Design review: a nanobody against the polyketide cyclase from Dyella

The most distinctive residue of this site is a glycine with a glycine on either side. With no side chains along that stretch, the target offers a binder mostly bare backbone, which can be met by hydrogen bonds or by close, small contacts. Around it lie a proline-leucine-proline loop, an exposed leucine and arginine just before the glycines, and a helix with alanine, glutamine and isoleucine on its face. The target is a polyketide cyclase from Dyella, possibly one domain of the full protein, and the binder is a nanobody of 113 residues. The structures and outcomes below are all computed from predicted interfaces; none has been measured.

Target sequence: MLSVSEAAELNVPADVVWKTLGDFGAADRYLDVVERCELRHHGSSVERLLHLRGGGLVHERLVQDCPHDRALRYTIVDSPLPVADYVSTLRVDALDGERCRVSWSATFDPDGAAEEQARDAVAAIYRMGFDGLRRLHAT

Starting nanobody: DVQLQASGGGSVQAGGSLRLSCVASQNIDPFAVMGWYRQVPGSQRERVALIFLGMLFYAGSVEGRFTISRDNAKNSIYLQMNNLKPEDSAVYYCRADLRRTYWGQGTQVTVSS

Co-folded model of the target and the binder:
């Protein structure tokens, strides 16, 4: 079992960032490689389809939503990403009234890639998300 | 719809090289998810190389010997296979995840000892 943990500080209040990051259907707003994010309900499950630029698809399921703590957890149902048994947590903590810390972490196994390749892929996606959040919330 | 045409297979002695090509019938976005898979009779297809979000990945059994690449001007991806081994013998398929998942027709690679 591998793990990745990334964090970034943003000059944006935590509640402002959480309005975007806590919206499971809004991943296309901060992940530049996602052309369109589509929410789906499958029974009692909340899922999303991430339509990638170039046409690929990532299918994810929300497994825990804790808005009071500004945290959520999700899994991959199906994806071309070279990982298996992927579980991720997003969390936003206030640093003060104008700044926050975003934490994005996961546990997973490699799937069709070396361990370092799988870790690097996940970390790169998380850093892309932090960059997108900064751009989205720039003044 | 999109068609993928895979070619470049053949017979080669161990230690040899082959280059597989896969030509798409329309332009390939630089962020398209693409890969090479192989299958021996009686087994599941296994992924040997992947382009995902511009990153390149290889199965451990081929790392250091195979190289996936793309030529956007020719709507093509390639698999350069060096230092081939008998266990690399398989039917090789290209795959692209565009608006849907597309598979190329297989191309046979046979490596003799």

Residues are numbered sequentially along each chain. The central glycine is target Gly55, between Gly54 and Gly56. In the starting model, binder Phe52, Leu53, Met55 and Phe57 of CDR2 cover target Leu52, Val33, the Pro80-Leu81-Pro82 loop and the helix. CDR1 lies over Arg53, Gly54 and Pro80. In CDR3, the Asp97 backbone hydrogen-bonds with the Gly56 backbone. Each variant is compared with the running best, which begins as this design.

The L98I variant's engagement with the target likely fades. Leu98 is in CDR3, where it lightly touches target Gly54, Gly55 and Gly56. With Ile98 the model finds no dependable placement. Isoleucine is as greasy as leucine and brings no new polar group to the glycines, but the contacts do not explain why it should be worse. The starting design remains the running best.

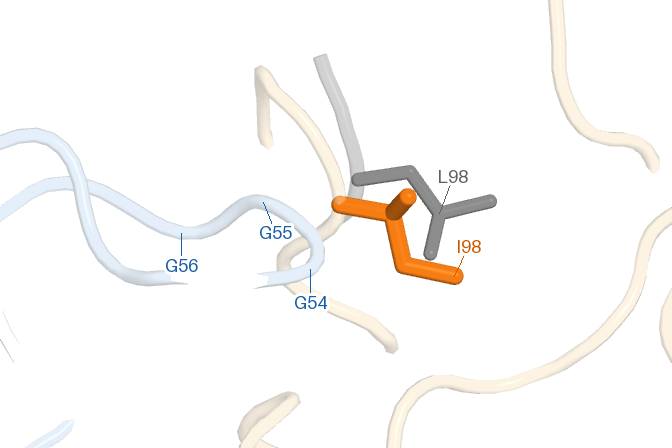
Binder L98I beside target Gly54, Gly55 and Gly56, with the old side chain gray, the new one orange and the target's residues blue. Each close-up shows one of several predicted models, with close polar atoms joined by dashes; the description keeps to bonds found in a majority of the models.

For L53W, the predicted outcome is a loss of affinity. Leu53, in CDR2, packs against target Val33 and Ile125 in the running best, a greasy match. Trp53 is also hydrophobic but much larger, and no reliable pose emerges; the likely problem is bulk. Leu53 stays.

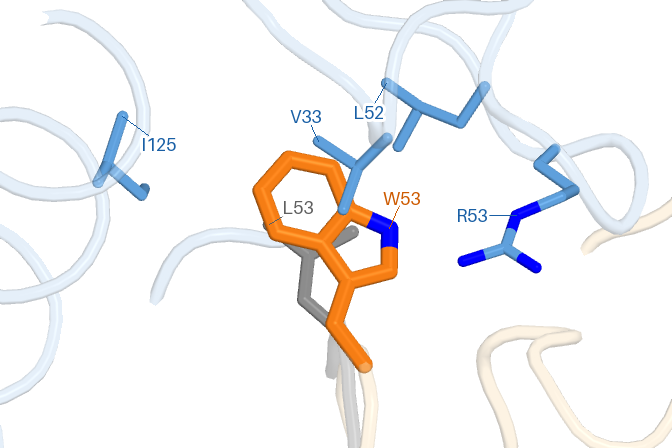
Binder L53W near target Val33, Leu52, Arg53 and Ile125.

Upon F52L, the complex with the target is predicted to form about as readily. Phe52 is in CDR2 and packs on target Leu52, Pro80 and Leu81. Leu52 of the binder keeps the two loop contacts but gives up target Leu52. Elsewhere, the Arg99 backbone gains a hydrogen bond with the Gly55 backbone, while binder Leu53 loses Ile125. Leucine is still hydrophobic, which probably explains why little changes. Without a gain, the substitution is not carried forward.

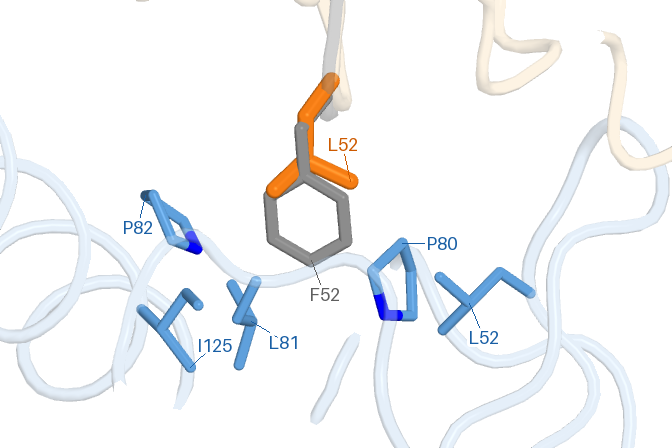
Binder F52L beside target Leu52, Pro80, Leu81, Pro82 and Ile125.

The D29S/F31I variant's engagement with the target likely fades. Both positions are in CDR1, with Asp29 against target Gly54 and Phe31 against target Arg53. Neither Ser29 nor Ile31 appears in a trustworthy pose. Losing the aromatic ring beside Arg53 may contribute, but the two substitutions are not separated. The running best is unchanged.

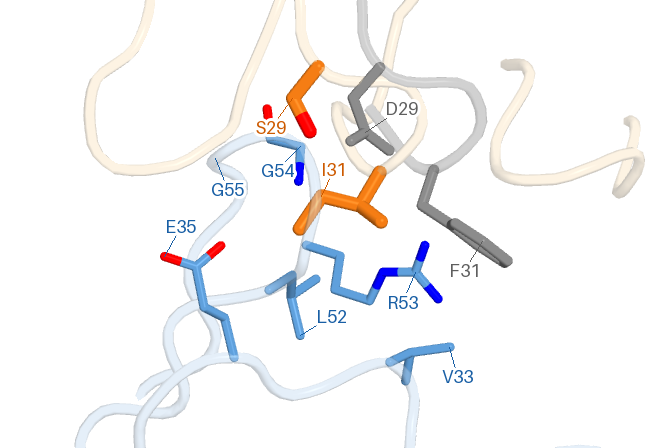
Binder D29S and F31I, laid onto the earlier design's pose, near target Val33, Glu35, Leu52, Arg53, Gly54 and Gly55.

For P30G/L98N, the predicted outcome is a gain of affinity. Pro30, in CDR1, has no steady target contact beforehand; Gly30 lightly touches Arg53 and Gly54. In CDR3, Leu98 only grazes the glycines, whereas the Asn98 backbone hydrogen-bonds with the Gly56 backbone. The Ala32 backbone also pairs with Gly54, and Arg47 packs on Pro82. In exchange, Asp29 leaves Gly54, Phe31 leaves Arg53 and Leu53 leaves Ile125. The new backbone bonds suit a stretch with no side chains, though the credit cannot be divided between the two substitutions. Both are carried forward.

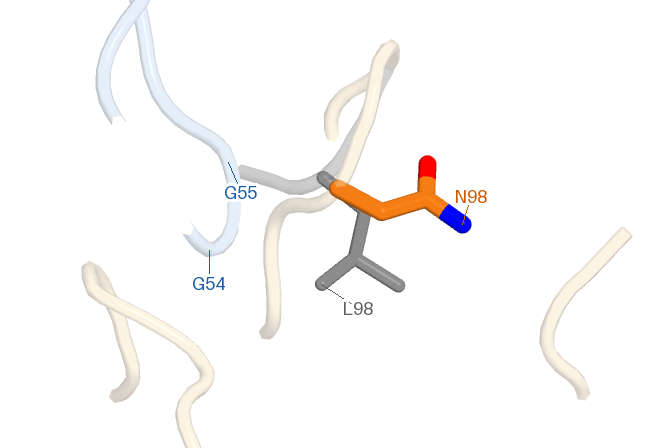
Binder L98N beside target Gly54 and Gly55.

Upon V33F/F52M, the complex with the target is predicted to form far less readily. Val33 of the binder, in CDR1, packs on Pro80, and Phe52 covers target Leu52, Pro80 and Leu81. Neither Phe33 nor Met52 is placed with confidence. The pair makes one side chain larger and replaces an aromatic one with a flexible one, so either change could be responsible. Val33 and Phe52 remain.

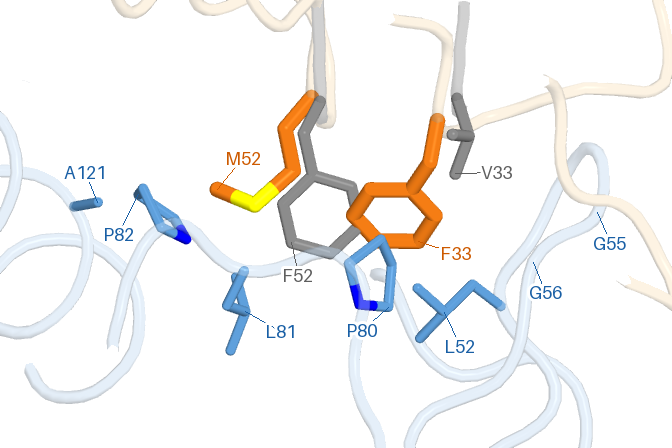
Binder V33F and F52M near target Leu52, Gly55, Gly56, Pro80, Leu81, Pro82 and Ala121.

The F52I/Y58N variant's engagement with the target likely fades. Both residues are in CDR2. Phe52 holds target Leu52 and the proline loop, while Tyr58 lies close to Gly112, Ala113, Ala114 and Gln117. The modelled binder now sits differently: Ile52 has only light contact with target Val33, Ala121, Ile125 and Met128, and Asn58 only brushes Arg53. Two aromatic rings are lost, and perhaps the original seating with them, but neither loss is isolated. The running best keeps both.

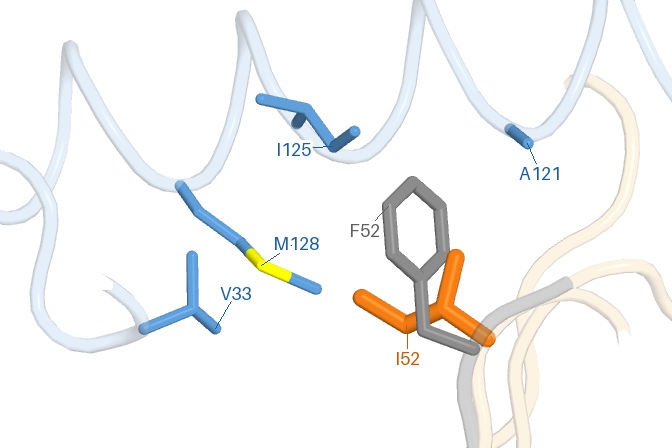
Binder F52I near target Val33, Ala121, Ile125 and Met128, with the old binder laid onto the new pose.

For T101I, the predicted outcome is a gain of affinity. Position 101 is in CDR3 and has no steady target contact with either residue. The one recorded gain is elsewhere, where binder Leu50 now packs on Pro82. That is a modest clue, and the contacts do not really explain the improvement. T101I joins P30G and L98N in the running best.

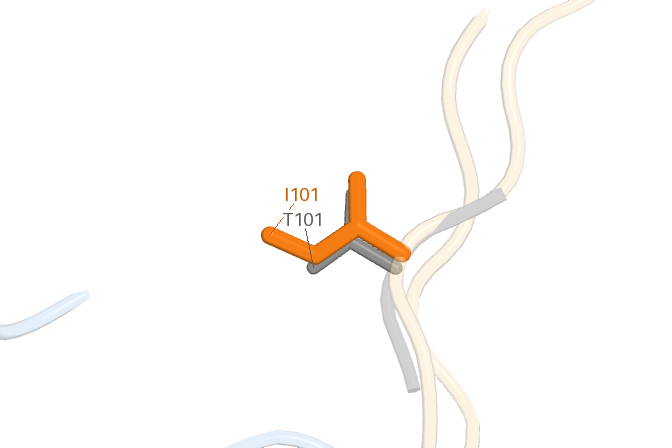
Binder T101I, with no target residue close enough to be drawn.

Upon A59E, the complex with the target is predicted to form far less readily. Ala59, in CDR2, lies lightly against target Gly112. The model cannot settle Glu59 there. A longer, charged side chain probably does not fit where a small, neutral one sat close to the target. Ala59 is retained.

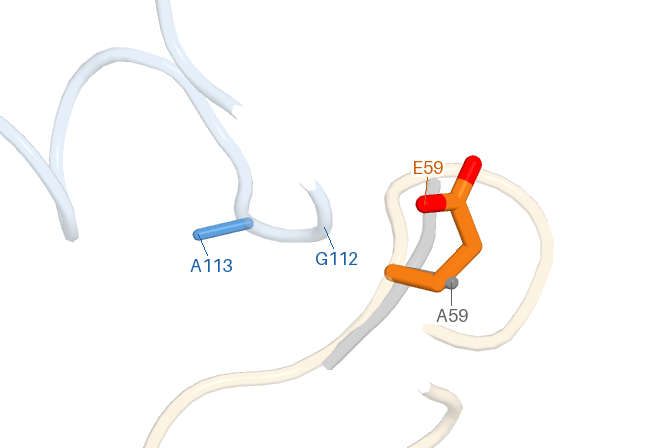
Binder A59E beside target Gly112 and Ala113.

The L50I/F57Y variant's engagement with the target likely fades. Both positions are in CDR2. Leu50 packs on Pro82, but Ile50 merely grazes Pro80. Tyr57 keeps all of Phe57's packing on Pro82, Ala113, Gln117 and Ala121. The Arg47 side chain gains hydrogen bonds to the backbones of Ser79 and Pro80, and Ala32 packs on Gly55, while Met55 loses Ala121 and Tyr58 loses its backbone hydrogen bond to Gln117. The lost hydrophobic contacts may outweigh the gains, but the pair leaves the cause open. Neither substitution is kept.

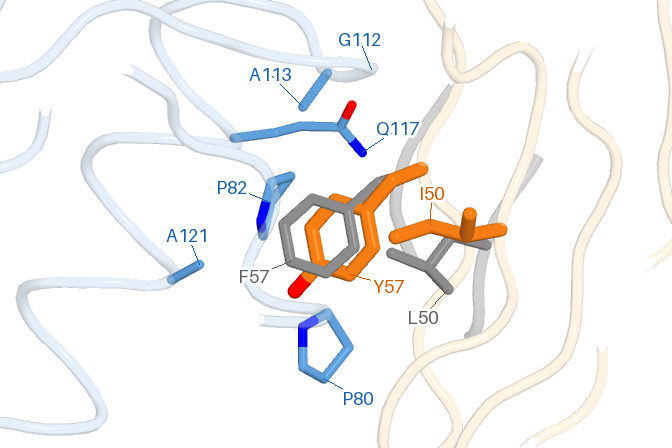
Binder L50I and F57Y near target Pro80, Pro82, Gly112, Ala113, Gln117 and Ala121.

For L50Q/F52R, the predicted outcome is a large loss of affinity. In the running best, Leu50 packs on Pro82 and Phe52 on target Leu52, Pro80 and Leu81. Gln50 and Arg52 put a polar group and a positive charge into this greasy patch, and no credible pose results. That mismatch is the likely reason, although the shares are unknown. The running best stands.

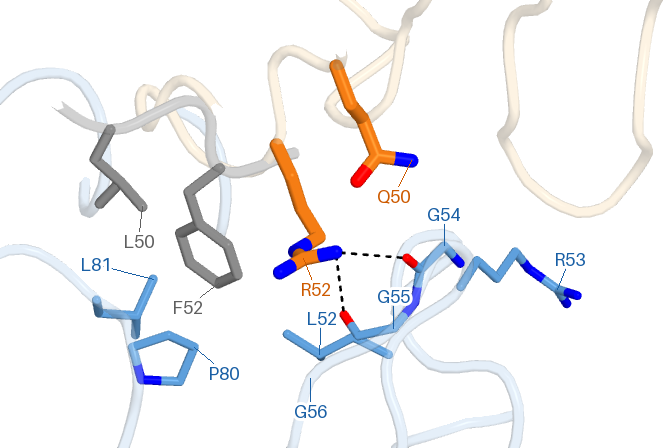
Binder L50Q and F52R near target Leu52, Arg53, Gly54, Gly55, Gly56, Pro80 and Leu81.

Upon F52Q, the complex with the target is predicted to form far less readily. This variant changes Phe52 alone, replacing its packing on target Leu52, Pro80 and Leu81 with a polar side chain that the model cannot place reliably. Glutamine probably pays to leave water without finding a suitable partner among these hydrophobic residues. Phe52 stays.

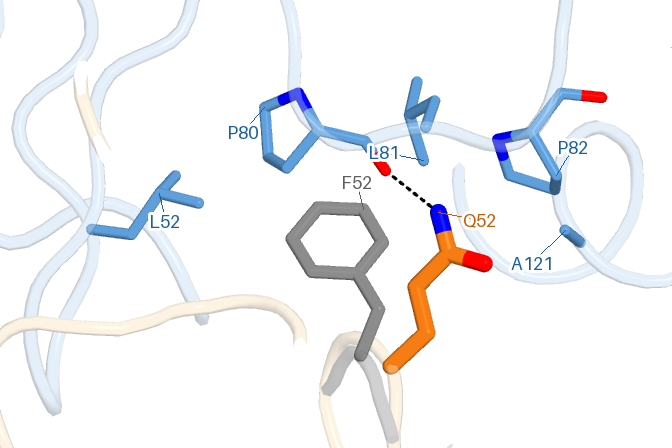
Binder F52Q beside target Leu52, Pro80, Leu81, Pro82 and Ala121.

The V33L/F57L variant's engagement with the target likely fades. Val33 sits in CDR1 against Pro80, and Phe57 in CDR2 against Pro82, Ala113, Gln117 and Ala121. Here the binder shifts to another pose, with Leu33 on Ala124 and Met128 and Leu57 on target Val33 and Arg53. Both new residues find hydrophobic neighbors, so greasiness alone seems insufficient; the loss cannot be assigned to either. The running best is unchanged.

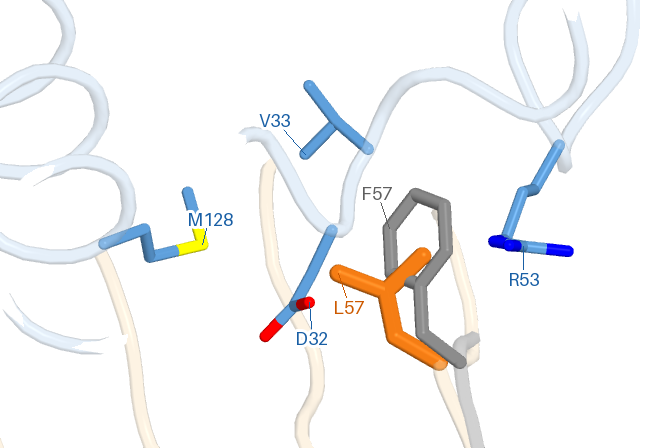
Binder F57L near target Asp32, Val33, Arg53 and Met128, with the old binder laid onto the new pose.

For L50F/Y58N, the predicted outcome is a loss of affinity. Phe50 keeps Leu50's packing on Pro82. At position 58 the backbone hydrogen bond to Gln117 survives, and another forms with the Ala114 backbone. The Leu56 backbone also bonds to Gln117, and Arg99 forms a salt bridge with target Glu35. On paper these contacts look richer, so they do not explain the decline. Leu50 and Tyr58 remain.

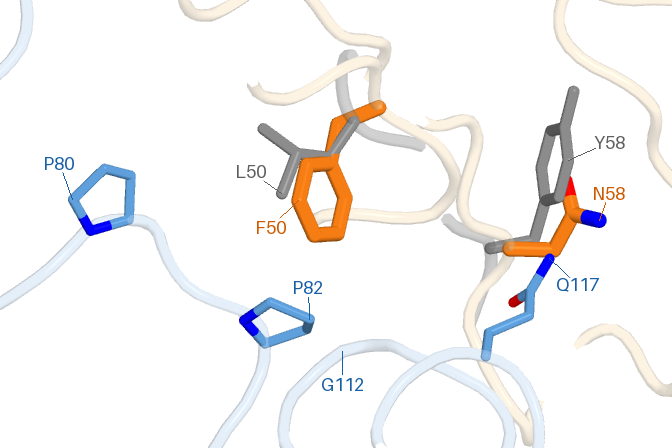
Binder L50F and Y58N near target Pro80, Pro82, Gly112 and Gln117.

Upon A32G, the complex with the target is predicted to form far less readily. Ala32 is in CDR1, and its backbone hydrogen-bonds with the Gly54 backbone. With Gly32 no dependable pose remains. Glycine makes the chain more flexible, which may weaken a contact that relies on backbone position. Ala32 is kept.

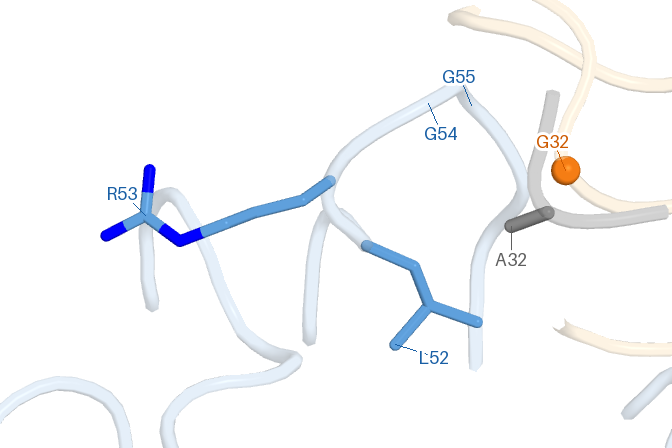
Binder A32G beside target Leu52, Arg53, Gly54 and Gly55.

The N98T variant's engagement with the target likely intensifies. Thr98 keeps Asn98's backbone hydrogen bond with Gly56 in CDR3. The Asp97 backbone adds another with Gly56, and Ala32 now packs on Gly54, while Tyr58 loses its backbone bond to Gln117. A small, partly polar side chain seems to suit this glycine stretch. The running best now carries P30G, T101I and, relative to the start, L98T.

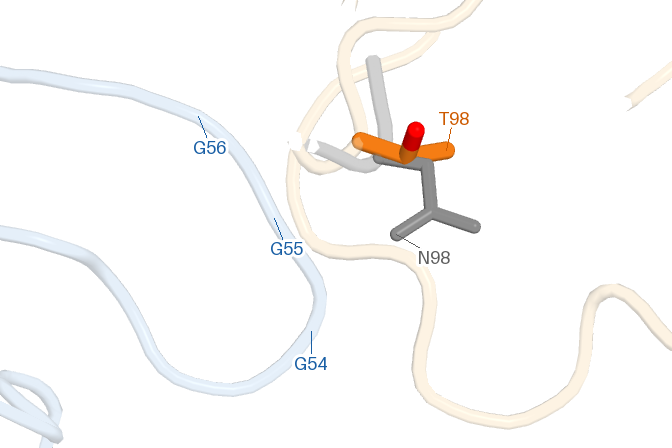
Binder N98T beside target Gly54, Gly55 and Gly56.

For F31V, the predicted outcome is no real change in affinity. Phe31, in CDR1, no longer packs on Arg53 in the running best and only skims Gly54; Val31 does the same. With so little contact at stake, the side chain's size probably matters little here. Phe31 stays.

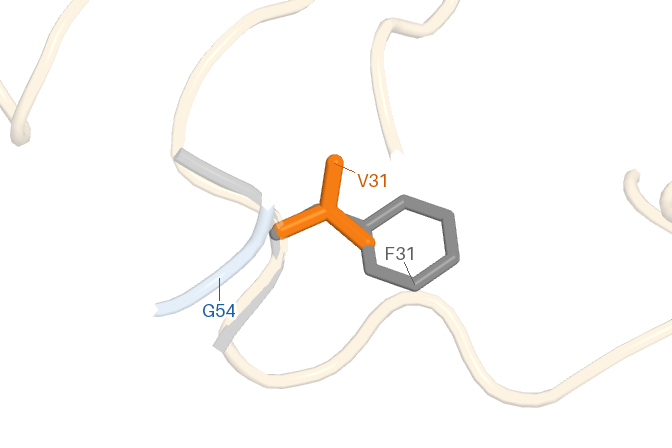
Binder F31V beside target Gly54.

Upon A32S, the complex with the target is predicted to form more readily. Ser32 keeps the backbone hydrogen bond with Gly54 and the packing on it. Its side chain adds a hydrogen bond to the Arg53 backbone. Serine is barely larger than alanine, so it likely gains a polar contact without crowding the site. A32S is carried forward.

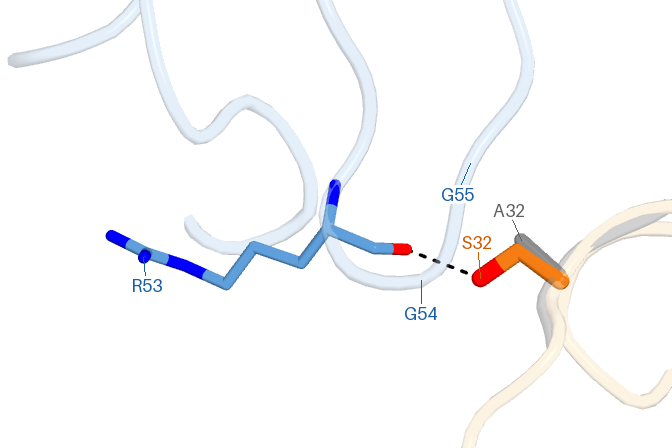
Binder A32S beside target Arg53, Gly54 and Gly55.

The overall best therefore carries P30G, A32S, L98T and T101I, and is predicted to bind far better than the starting design, with a confidently modelled interface.

Final nanobody: DVQLQASGGGSVQAGGSLRLSCVASQNIDGFSVMGWYRQVPGSQRERVALIFLGMLFYAGSVEGRFTISRDNAKNSIYLQMNNLKPEDSAVYYCRADTRRIYWGQGTQVTVSS

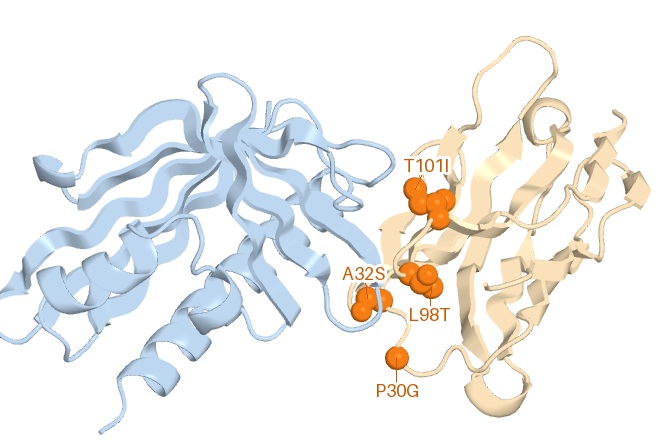
The whole final complex, with the target pale blue, the binder pale orange and the side chains that differ from the start as orange spheres.

What this target wants, as far as the predictions favor anything, is a greasy CDR2 and a small, backbone-pairing edge over the glycines. Binder position 52 needs a hydrophobic side chain for target Leu52, Pro80 and Leu81. Phenylalanine serves well and leucine about equally, while glutamine alone brings a large predicted loss. Isoleucine, methionine and arginine also fare badly there, but always with a second substitution. Leucine at 50, valine at 33 and phenylalanine at 57 are sensible to keep, although their replacements were tried only in pairs. At 53, leucine is favored over bulky tryptophan, and at 59, small alanine over charged glutamate.

Against Gly54 and Gly56, small residues that leave the backbone free to pair look best. Position 32 favors serine over alanine, and alanine over glycine. Position 98 favors threonine over asparagine, while isoleucine fares worse than the original leucine. The benefit of P30G remains tied to L98N, and that of T101I lacks a clear contact to explain it. One point deserves attention in further designs: binder Arg99 lies near target Arg36, where like charges are expected to repel.